Client: How does an antibody grip a surface of strands and loops where small glycines and alanines lie among charged side chains? That is the problem at this site on a sporulation protein.

The target is: MTESIAELLAGLQVQRVRAGTGLRLELSGSVTVLVDSDFRLLAAGGVEHFYPQLGTGVSGGLAVLTGSRLTGAAVSPAGGLELAFDSGRRLVVPPDTAEHPWQIIGPDGPLFTAEPGGYLTG

The starting Fv is: VH: QVQLVQSGAEVKKPGASVKVSCKASGYTFTSPTAHWVRQAPGQGLEWMGYIIVVNGEPKYNEKFRGKATMTSDTSASTAYMELSSLRSDDTAVYYCARERFFSLSYGYWGQGTTVTVSS VL: DIVMTQSPSTLSASVGDRVTITCKASQDVYENLAWYQQKPGKAPKLLISDASTLQSGVPSRFSGSGSGTEFTLTISSLQPDDFATYFCQQQNDDTATFGQGTKLEIK

Computed backbone of the complex, before any changes:
Amino acid sequence: MTESIAELLAGLQVQRVRAGTGLRLELSGSVTVLVDSDFRLLAAGGVEHFYPQLGTGVSGGLAVLTGSRLTGAAVSPAGGLELAFDSGRRLVVPPDTAEHPWQIIGPDGPLFTAEPGGYLTG
Amino acid sequence: QVQLVQSGAEVKKPGASVKVSCKASGYTFTSPTAHWVRQAPGQGLEWMGYIIVVNGEPKYNEKFRGKATMTSDTSASTAYMELSSLRSDDTAVYYCARERFFSLSYGYWGQGTTVTVSS
Amino acid sequence: DIVMTQSPSTLSASVGDRVTITCKASQDVYENLAWYQQKPGKAPKLLISDASTLQSGVPSRFSGSGSGTEFTLTISSLQPDDFATYFCQQQNDDTATFGQGTKLEIK
């Protein structure tokens, strides 16, 4: 699972960052990462916390992601997602018991969907 | 699993330089930053700085500016630290460390490289 | 720089004791604090991340608590394997300061 997601995402460039009641990373290759739950942006200079259900906008480290390239991706055993960028930043989506914390959408539709409780479909 | 393997112990004379390496291997992980930590004999842990391995961008603890030079080889997942103009008080164990998945905490440590500077 | 002060510097205890070690930050570090264990001649081992998150493979007798400027590491029932030096580290900024360490010795 992690190997498939890592292979899909590696080298893709962030073309657009959109935020509102969720986060949307539009990547090259017509790939999109959706995040519908809380997430964090990690950098050597600290942690930024984001709570999309409270109306998060594109600010701080999120705005800087545009143009960066993914260098890796991993899925935790509990179904959390981590994306690494060539800037040294990491986007962390913890597993969630509520709804779908994250999805990866390809050109022909959904490729990976995180389910509540850590189950993955796709 | 993930391993950090450092280069071997070094014995140097004052005025020399030394270059320590730290190679990451095992499962692919997303942590881009390699940290360097020193421990003088009988002393605590002291952060020296980091390098972002994928782009070669270093950040130094001000105390070690001019003493340490950090570089990386992105294709080999290897970080390097060179210490110049060695003095006897540079005698220490030098660790590399990498951040754990989902955290800024140092979940992965190299075995340490002992550098001994004897007059 | 954020200064991290550990207390005590040395702690003597017996197997079975409950032990607490404290770490005080010179300014607010929120939950951005880690605890490490180090045995002689070995690299440090991560025990706790984010003030209270127990790492995989670390015995449940270890726990961390605190936020802001004061943090504690607790070992609920000391075992022979726990005699070591413990370090806290703040991770709130890119200077990544360690506490000076607490040596836990057999009584």

Consultant: Small residues leave backbone accessible for packing and hydrogen bonds, while charged ones need polar partners when covered. All structures and outcomes here are computed estimates of interface quality, unsupported by experiment. Numbering is sequential along each chain, and residues without a VH or VL label are the target's.

Client: What does the first round, VH E99D/F101L, do?

Consultant: It is expected to reduce affinity greatly. In the starting design, VH Glu99 forms a salt bridge with Arg90, and VH Phe101 lies against Ala74, Val75, Ser76 and Glu82. Both replacements are smaller and may fall short of those partners, but the variant cannot be placed reliably, and neither mutation can be blamed alone. The starting design stays.

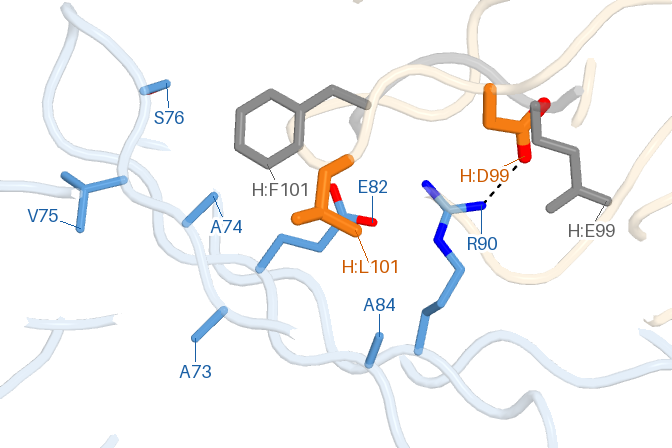
VH E99D/F101L near Ala74, Glu82 and Arg90, with old side chains gray, new ones orange and target residues blue. Dashes in these pictures mark polar contacts in a single prediction; the text follows the consensus of the predictions, so the two can differ.

Client: And VH F29Y/F101M?

Consultant: By the model, this pair is more likely to bind, and it becomes the best design so far. VH Phe29 has no stable contact, whereas the tyrosine meets Ala74 and hydrogen-bonds to Glu82, which VH Thr30 lets go. VH Met101 keeps only Ala74 of the phenylalanine's partners here. A hydroxyl suits a carboxylate, so the tyrosine plausibly helps, though this round cannot divide the credit.

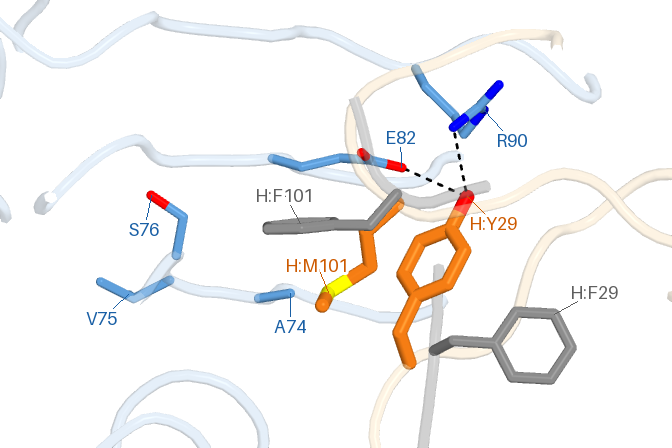
VH F29Y/F101M beside Ala74, Val75, Ser76 and Glu82.

Client: What happens with VH F102D?

Consultant: Predicted affinity falls, so the mutation is dropped. The VH Phe102 ring covers Val75, Ser76, Gly80, Leu81, Glu82 and Val92. Aspartate gains a backbone hydrogen bond to Arg40 but covers much less and brings its negative charge close to Glu82. Lost packing and repulsion probably both contribute.

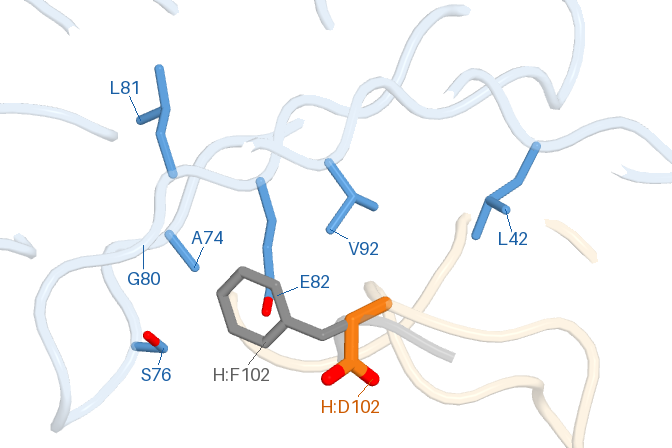
VH F102D among Gly80, Leu81, Glu82 and Val92.

Client: How does VH E99Y/VL N32R compare?

Consultant: The model finds it far less likely to bind than the best design so far. Tyrosine cannot reproduce the salt bridge from VH Glu99 to Arg90, and arginine adds bulk and charge where VL Asn32 only grazes Val47. With no dependable bound arrangement, either could be responsible.

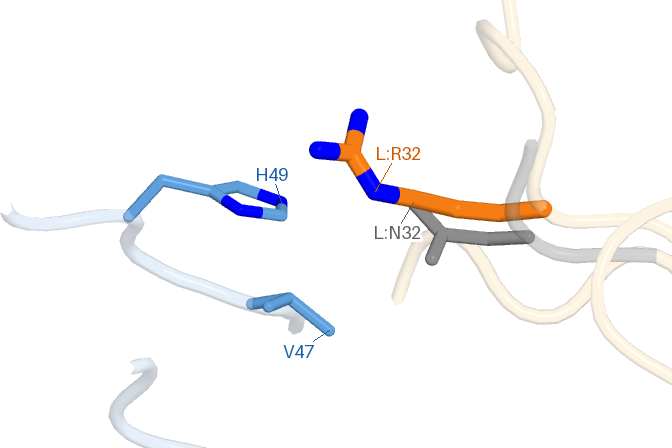
VL N32R near Val47 and His49, with the variant laid onto the earlier design's pose.

Client: What about VH S103T?

Consultant: A large loss of affinity is expected. Threonine keeps the serine's backbone hydrogen bond to Arg90, but the salt bridge between VH Glu99 and Arg90 disappears. The added methyl group may disturb how the loop fits around that arginine, and serine stays.

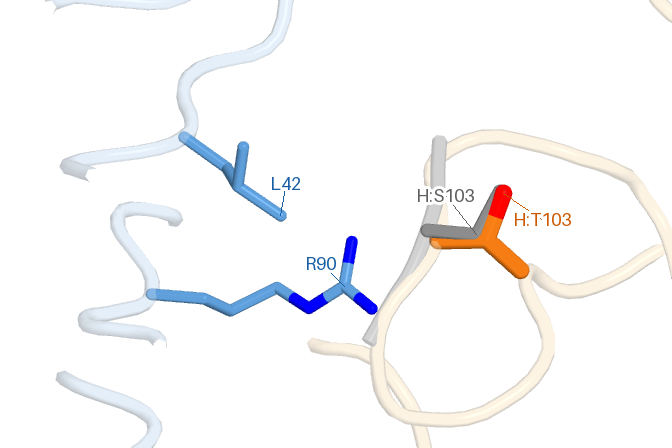
VH S103T with Leu42 and Arg90.

Client: And VL D94E, in CDR-L3?

Consultant: This is expected to enhance affinity and is carried forward. The aspartate rests on Gly45, while glutamate rests on Ala44 and shares a backbone-to-backbone hydrogen bond with it. VH Met101 also picks up Val75. Since the charge is unchanged, the benefit seems to come from a better fit against this target loop.

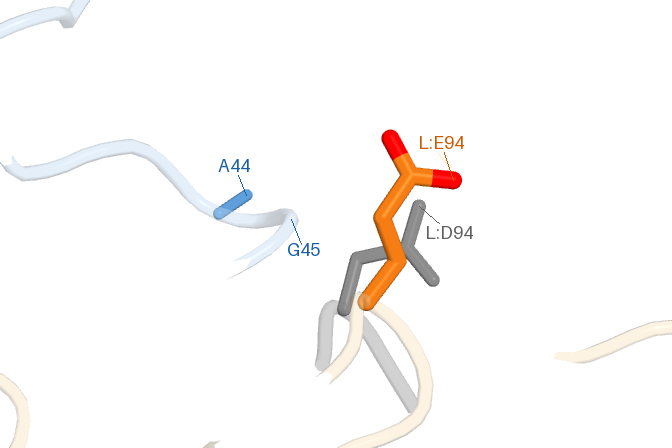
VL D94E next to Ala44 and Gly45.

Client: What does VH Y29G do?

Consultant: Binding becomes much less likely, by the model. In the best design so far, VH Tyr29 spreads over Gly72, Ala73, Ala74, Glu82 and Ala84 and hydrogen-bonds to Glu82. Glycine holds none of these, and VH Met101 loses Val75, Ser76 and Glu82. VH Thr30 regains its bond to Glu82, apparently without making up for the ring.

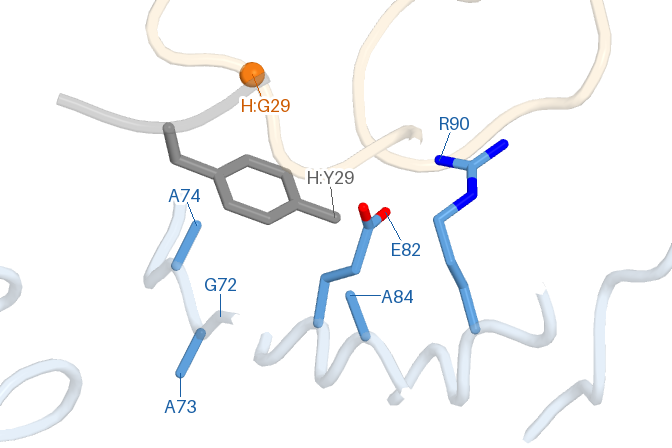
VH Y29G opposite Gly72, Ala73, Ala74, Glu82 and Ala84.

Client: How does VH F102Y/VL E94D fare?

Consultant: Expected affinity drops steeply, and no trustworthy complex emerges. The VL mutation restores the aspartate that lacked the backbone bond to Ala44, yet the otherwise identical design with VH Phe102 does settle onto the target. That points to the tyrosine, whose hydroxyl may not fit where phenylalanine meets Gly80, Leu81 and Val92. Neither mutation is kept.

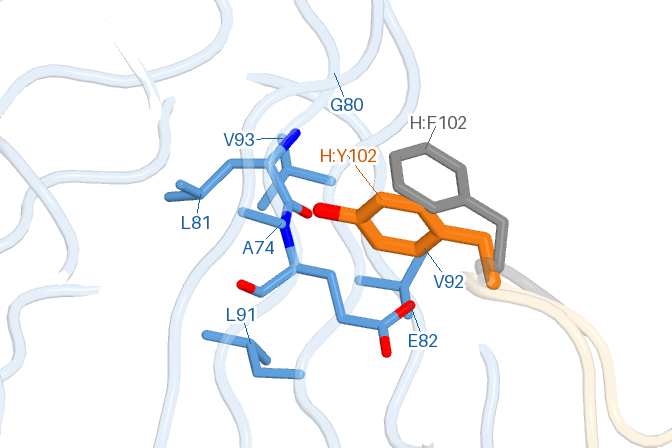
VH F102Y near Gly80, Leu81 and Val92, with the variant superimposed on the earlier design's pose.

Client: What about VH Y29S?

Consultant: It is far less likely to bind, according to the model. Serine makes no lasting contact with the patch that tyrosine covers, and VH Met101 again loses Val75, Ser76 and Glu82. A hydroxyl seems of little use without a ring to carry it to Glu82.

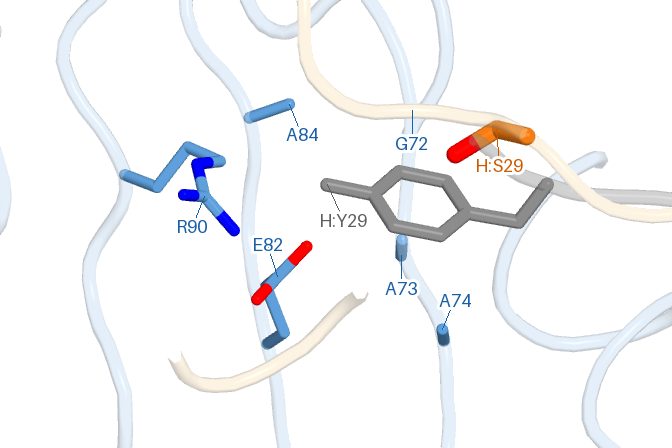
VH Y29S with Gly72, Ala74, Glu82 and Ala84.

Client: And VH R100Y?

Consultant: This mutation is expected to reduce affinity sharply, so arginine stays. Both residues hydrogen-bond to Arg90 through their backbone, although neighboring VH Met101 loses Val75 and Glu82. The direct contacts do not explain so large an effect; the arginine may help shape CDR-H3.

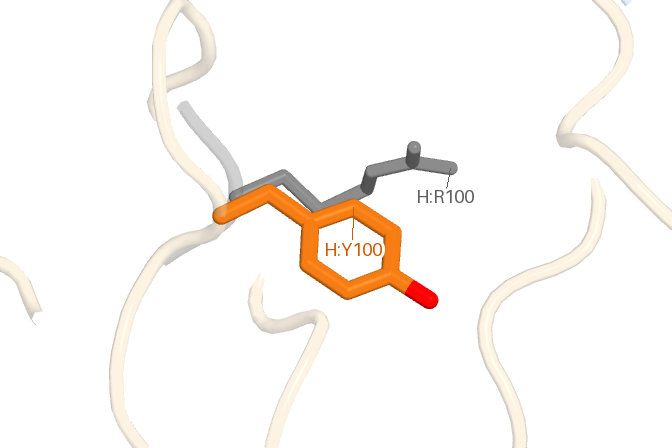
VH R100Y, with no target residue close enough to be drawn.

Client: Where does VH Y29V rank?

Consultant: Below the best design so far, with lower predicted affinity. Valine retains neither the tyrosine's packing nor its bond to Glu82. VH Thr30 bonds to Glu82 instead, while VH Val54 loses Thr71 and VH Met101 loses Val75. Like glycine and serine, valine appears too short for this position, though its penalty is smaller.

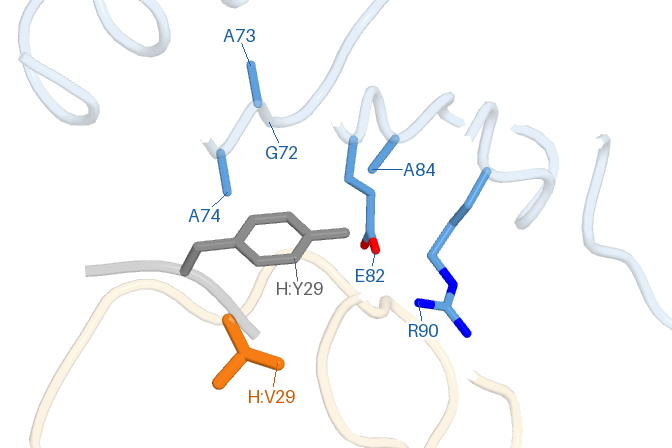
VH Y29V facing Ala73, Ala74, Glu82 and Ala84.

Client: What comes of VL A96R?

Consultant: The model rates it more likely to bind, making it the best design so far. Alanine has no consistent target contact, whereas arginine just brushes Ala43 and Ala44, and VH Pro32 gains Ala84. No salt bridge to the target appears, so these light contacts explain the gain only partly.

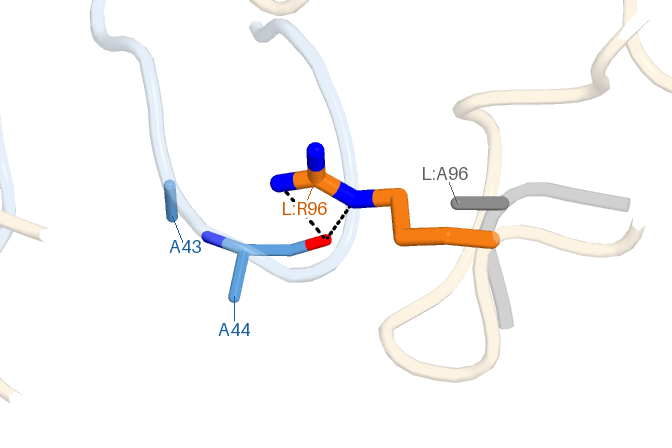
VL A96R beside Ala43 and Ala44.

Client: And VH Y50E/I52Y, in CDR-H2?

Consultant: Together they are expected to reduce affinity severely. VH Tyr50 normally leans on Ala44, and VH Ile52 on Ser87 and Gly88. Putting a charge by the first loop and a bulky ring by the second could spoil either fit, but the variant's placement is too uncertain to say which.

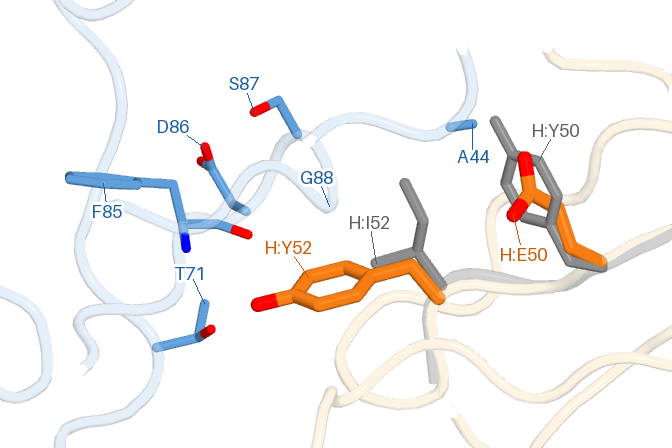
VH Y50E/I52Y near Ala44, Ser87 and Gly88, with the variant overlaid on the earlier design's pose.

Client: What is the effect of VH L104S?

Consultant: By the model, it makes binding less likely. Leucine nestles against Leu42, Gly46 and Val47, while serine only skims Leu42, Val47 and Arg90. This nonpolar patch probably prefers a larger hydrophobic partner, and a new backbone bond from VH Phe102 to Arg40 does not compensate.

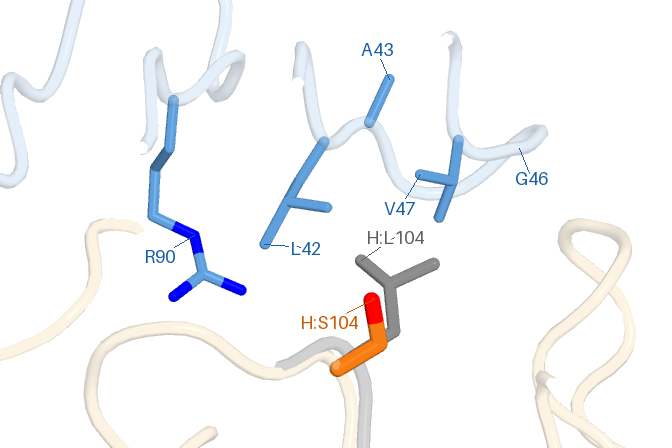
VH L104S near Leu42, Gly46, Val47 and Arg90.

Client: How about VH M101G?

Consultant: Predicted affinity falls a long way. In the best design so far, VH Met101 lies along Ala74, Val75, Ser76 and Glu82. Glycine removes that side chain and may loosen the loop, which could be why the variant finds no convincing position on the target.

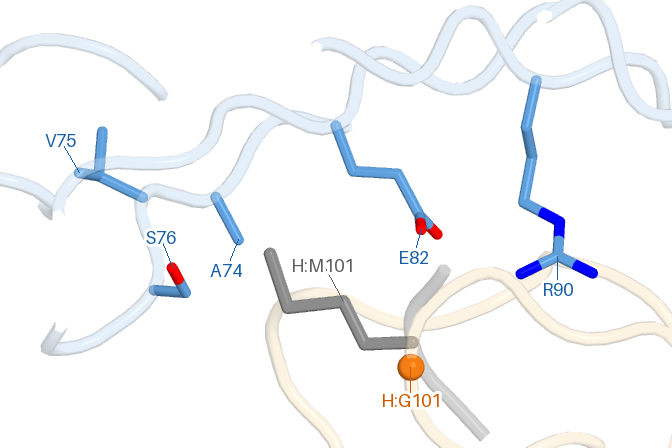
VH M101G by Ala74, Val75, Ser76 and Glu82, with the variant laid onto the earlier design's pose.

Client: What does VH I52N do?

Consultant: It is expected to reduce affinity, and isoleucine stays. Asparagine trades packing against Ser87 and Gly88 for hydrogen bonds to the backbone of Asp86 and Ser87. An amide must shed water to form such bonds, so they may be worth less than the nonpolar contact they replace.

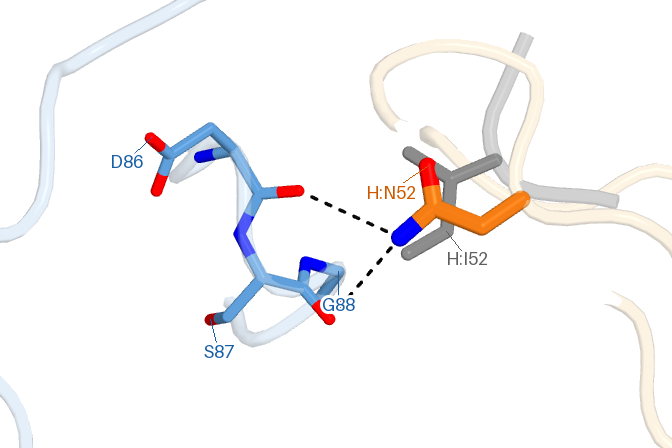
VH I52N alongside Asp86, Ser87 and Gly88.

Client: And VL R96I?

Consultant: This variant is much less likely to bind, by the model. Isoleucine keeps a faint contact with Ala44 but misses Ala43, and VL Glu94 no longer rests on Ala44. Arginine's length or charge may help position CDR-L3, though the contact changes are small for such a loss.

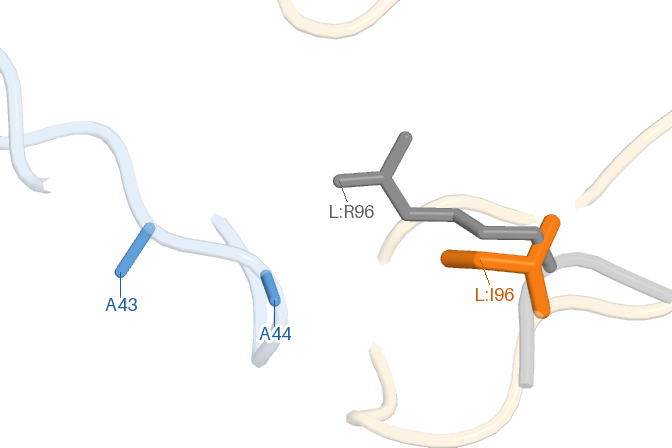
VL R96I with Ala43 and Ala44.

Client: Which design ranks highest overall?

Consultant: The one carrying VH F29Y/F101M and VL D94E/A96R. Its interface is confidently predicted, and the model finds it far more likely to bind than the starting design.

Its sequence is: VH: QVQLVQSGAEVKKPGASVKVSCKASGYTYTSPTAHWVRQAPGQGLEWMGYIIVVNGEPKYNEKFRGKATMTSDTSASTAYMELSSLRSDDTAVYYCARERMFSLSYGYWGQGTTVTVSS VL: DIVMTQSPSTLSASVGDRVTITCKASQDVYENLAWYQQKPGKAPKLLISDASTLQSGVPSRFSGSGSGTEFTLTISSLQPDDFATYFCQQQNDETRTFGQGTKLEIK

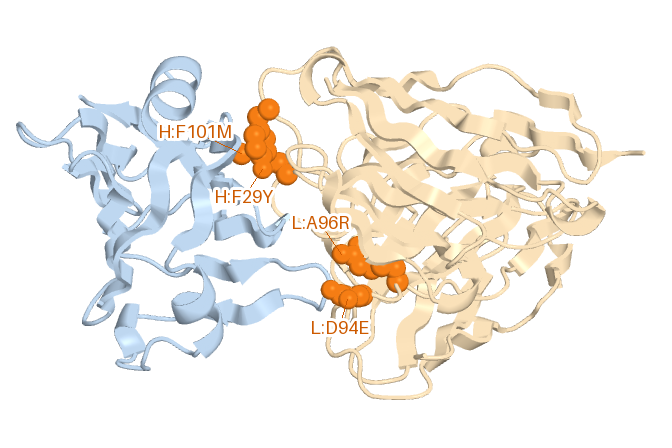
The whole final complex, with the target pale blue, the binder pale orange and side chains that differ from the start as orange spheres.

Client: So what does this target want from a binder?

Consultant: The predictions favor broad side chains over the strands: tyrosine at VH 29 to cover the alanine-rich patch and bond to Glu82, a sizable nonpolar residue such as methionine at VH 101, and phenylalanine at VH 102. Arg90 is best met by a salt bridge from VH Glu99 and backbone bonds from VH Arg100 and VH Ser103. Around that core, they favor hydrophobic VH Ile52 and VH Leu104, with VH Tyr50, VL Glu94 and VL Arg96 by the Ala44 loop.

They argue against shrinking the packing residues or swapping them for small polar ones, and against an acid or an added hydroxyl at VH 102. They also caution against treating a side chain as freely replaceable just because only its backbone bonds to the target.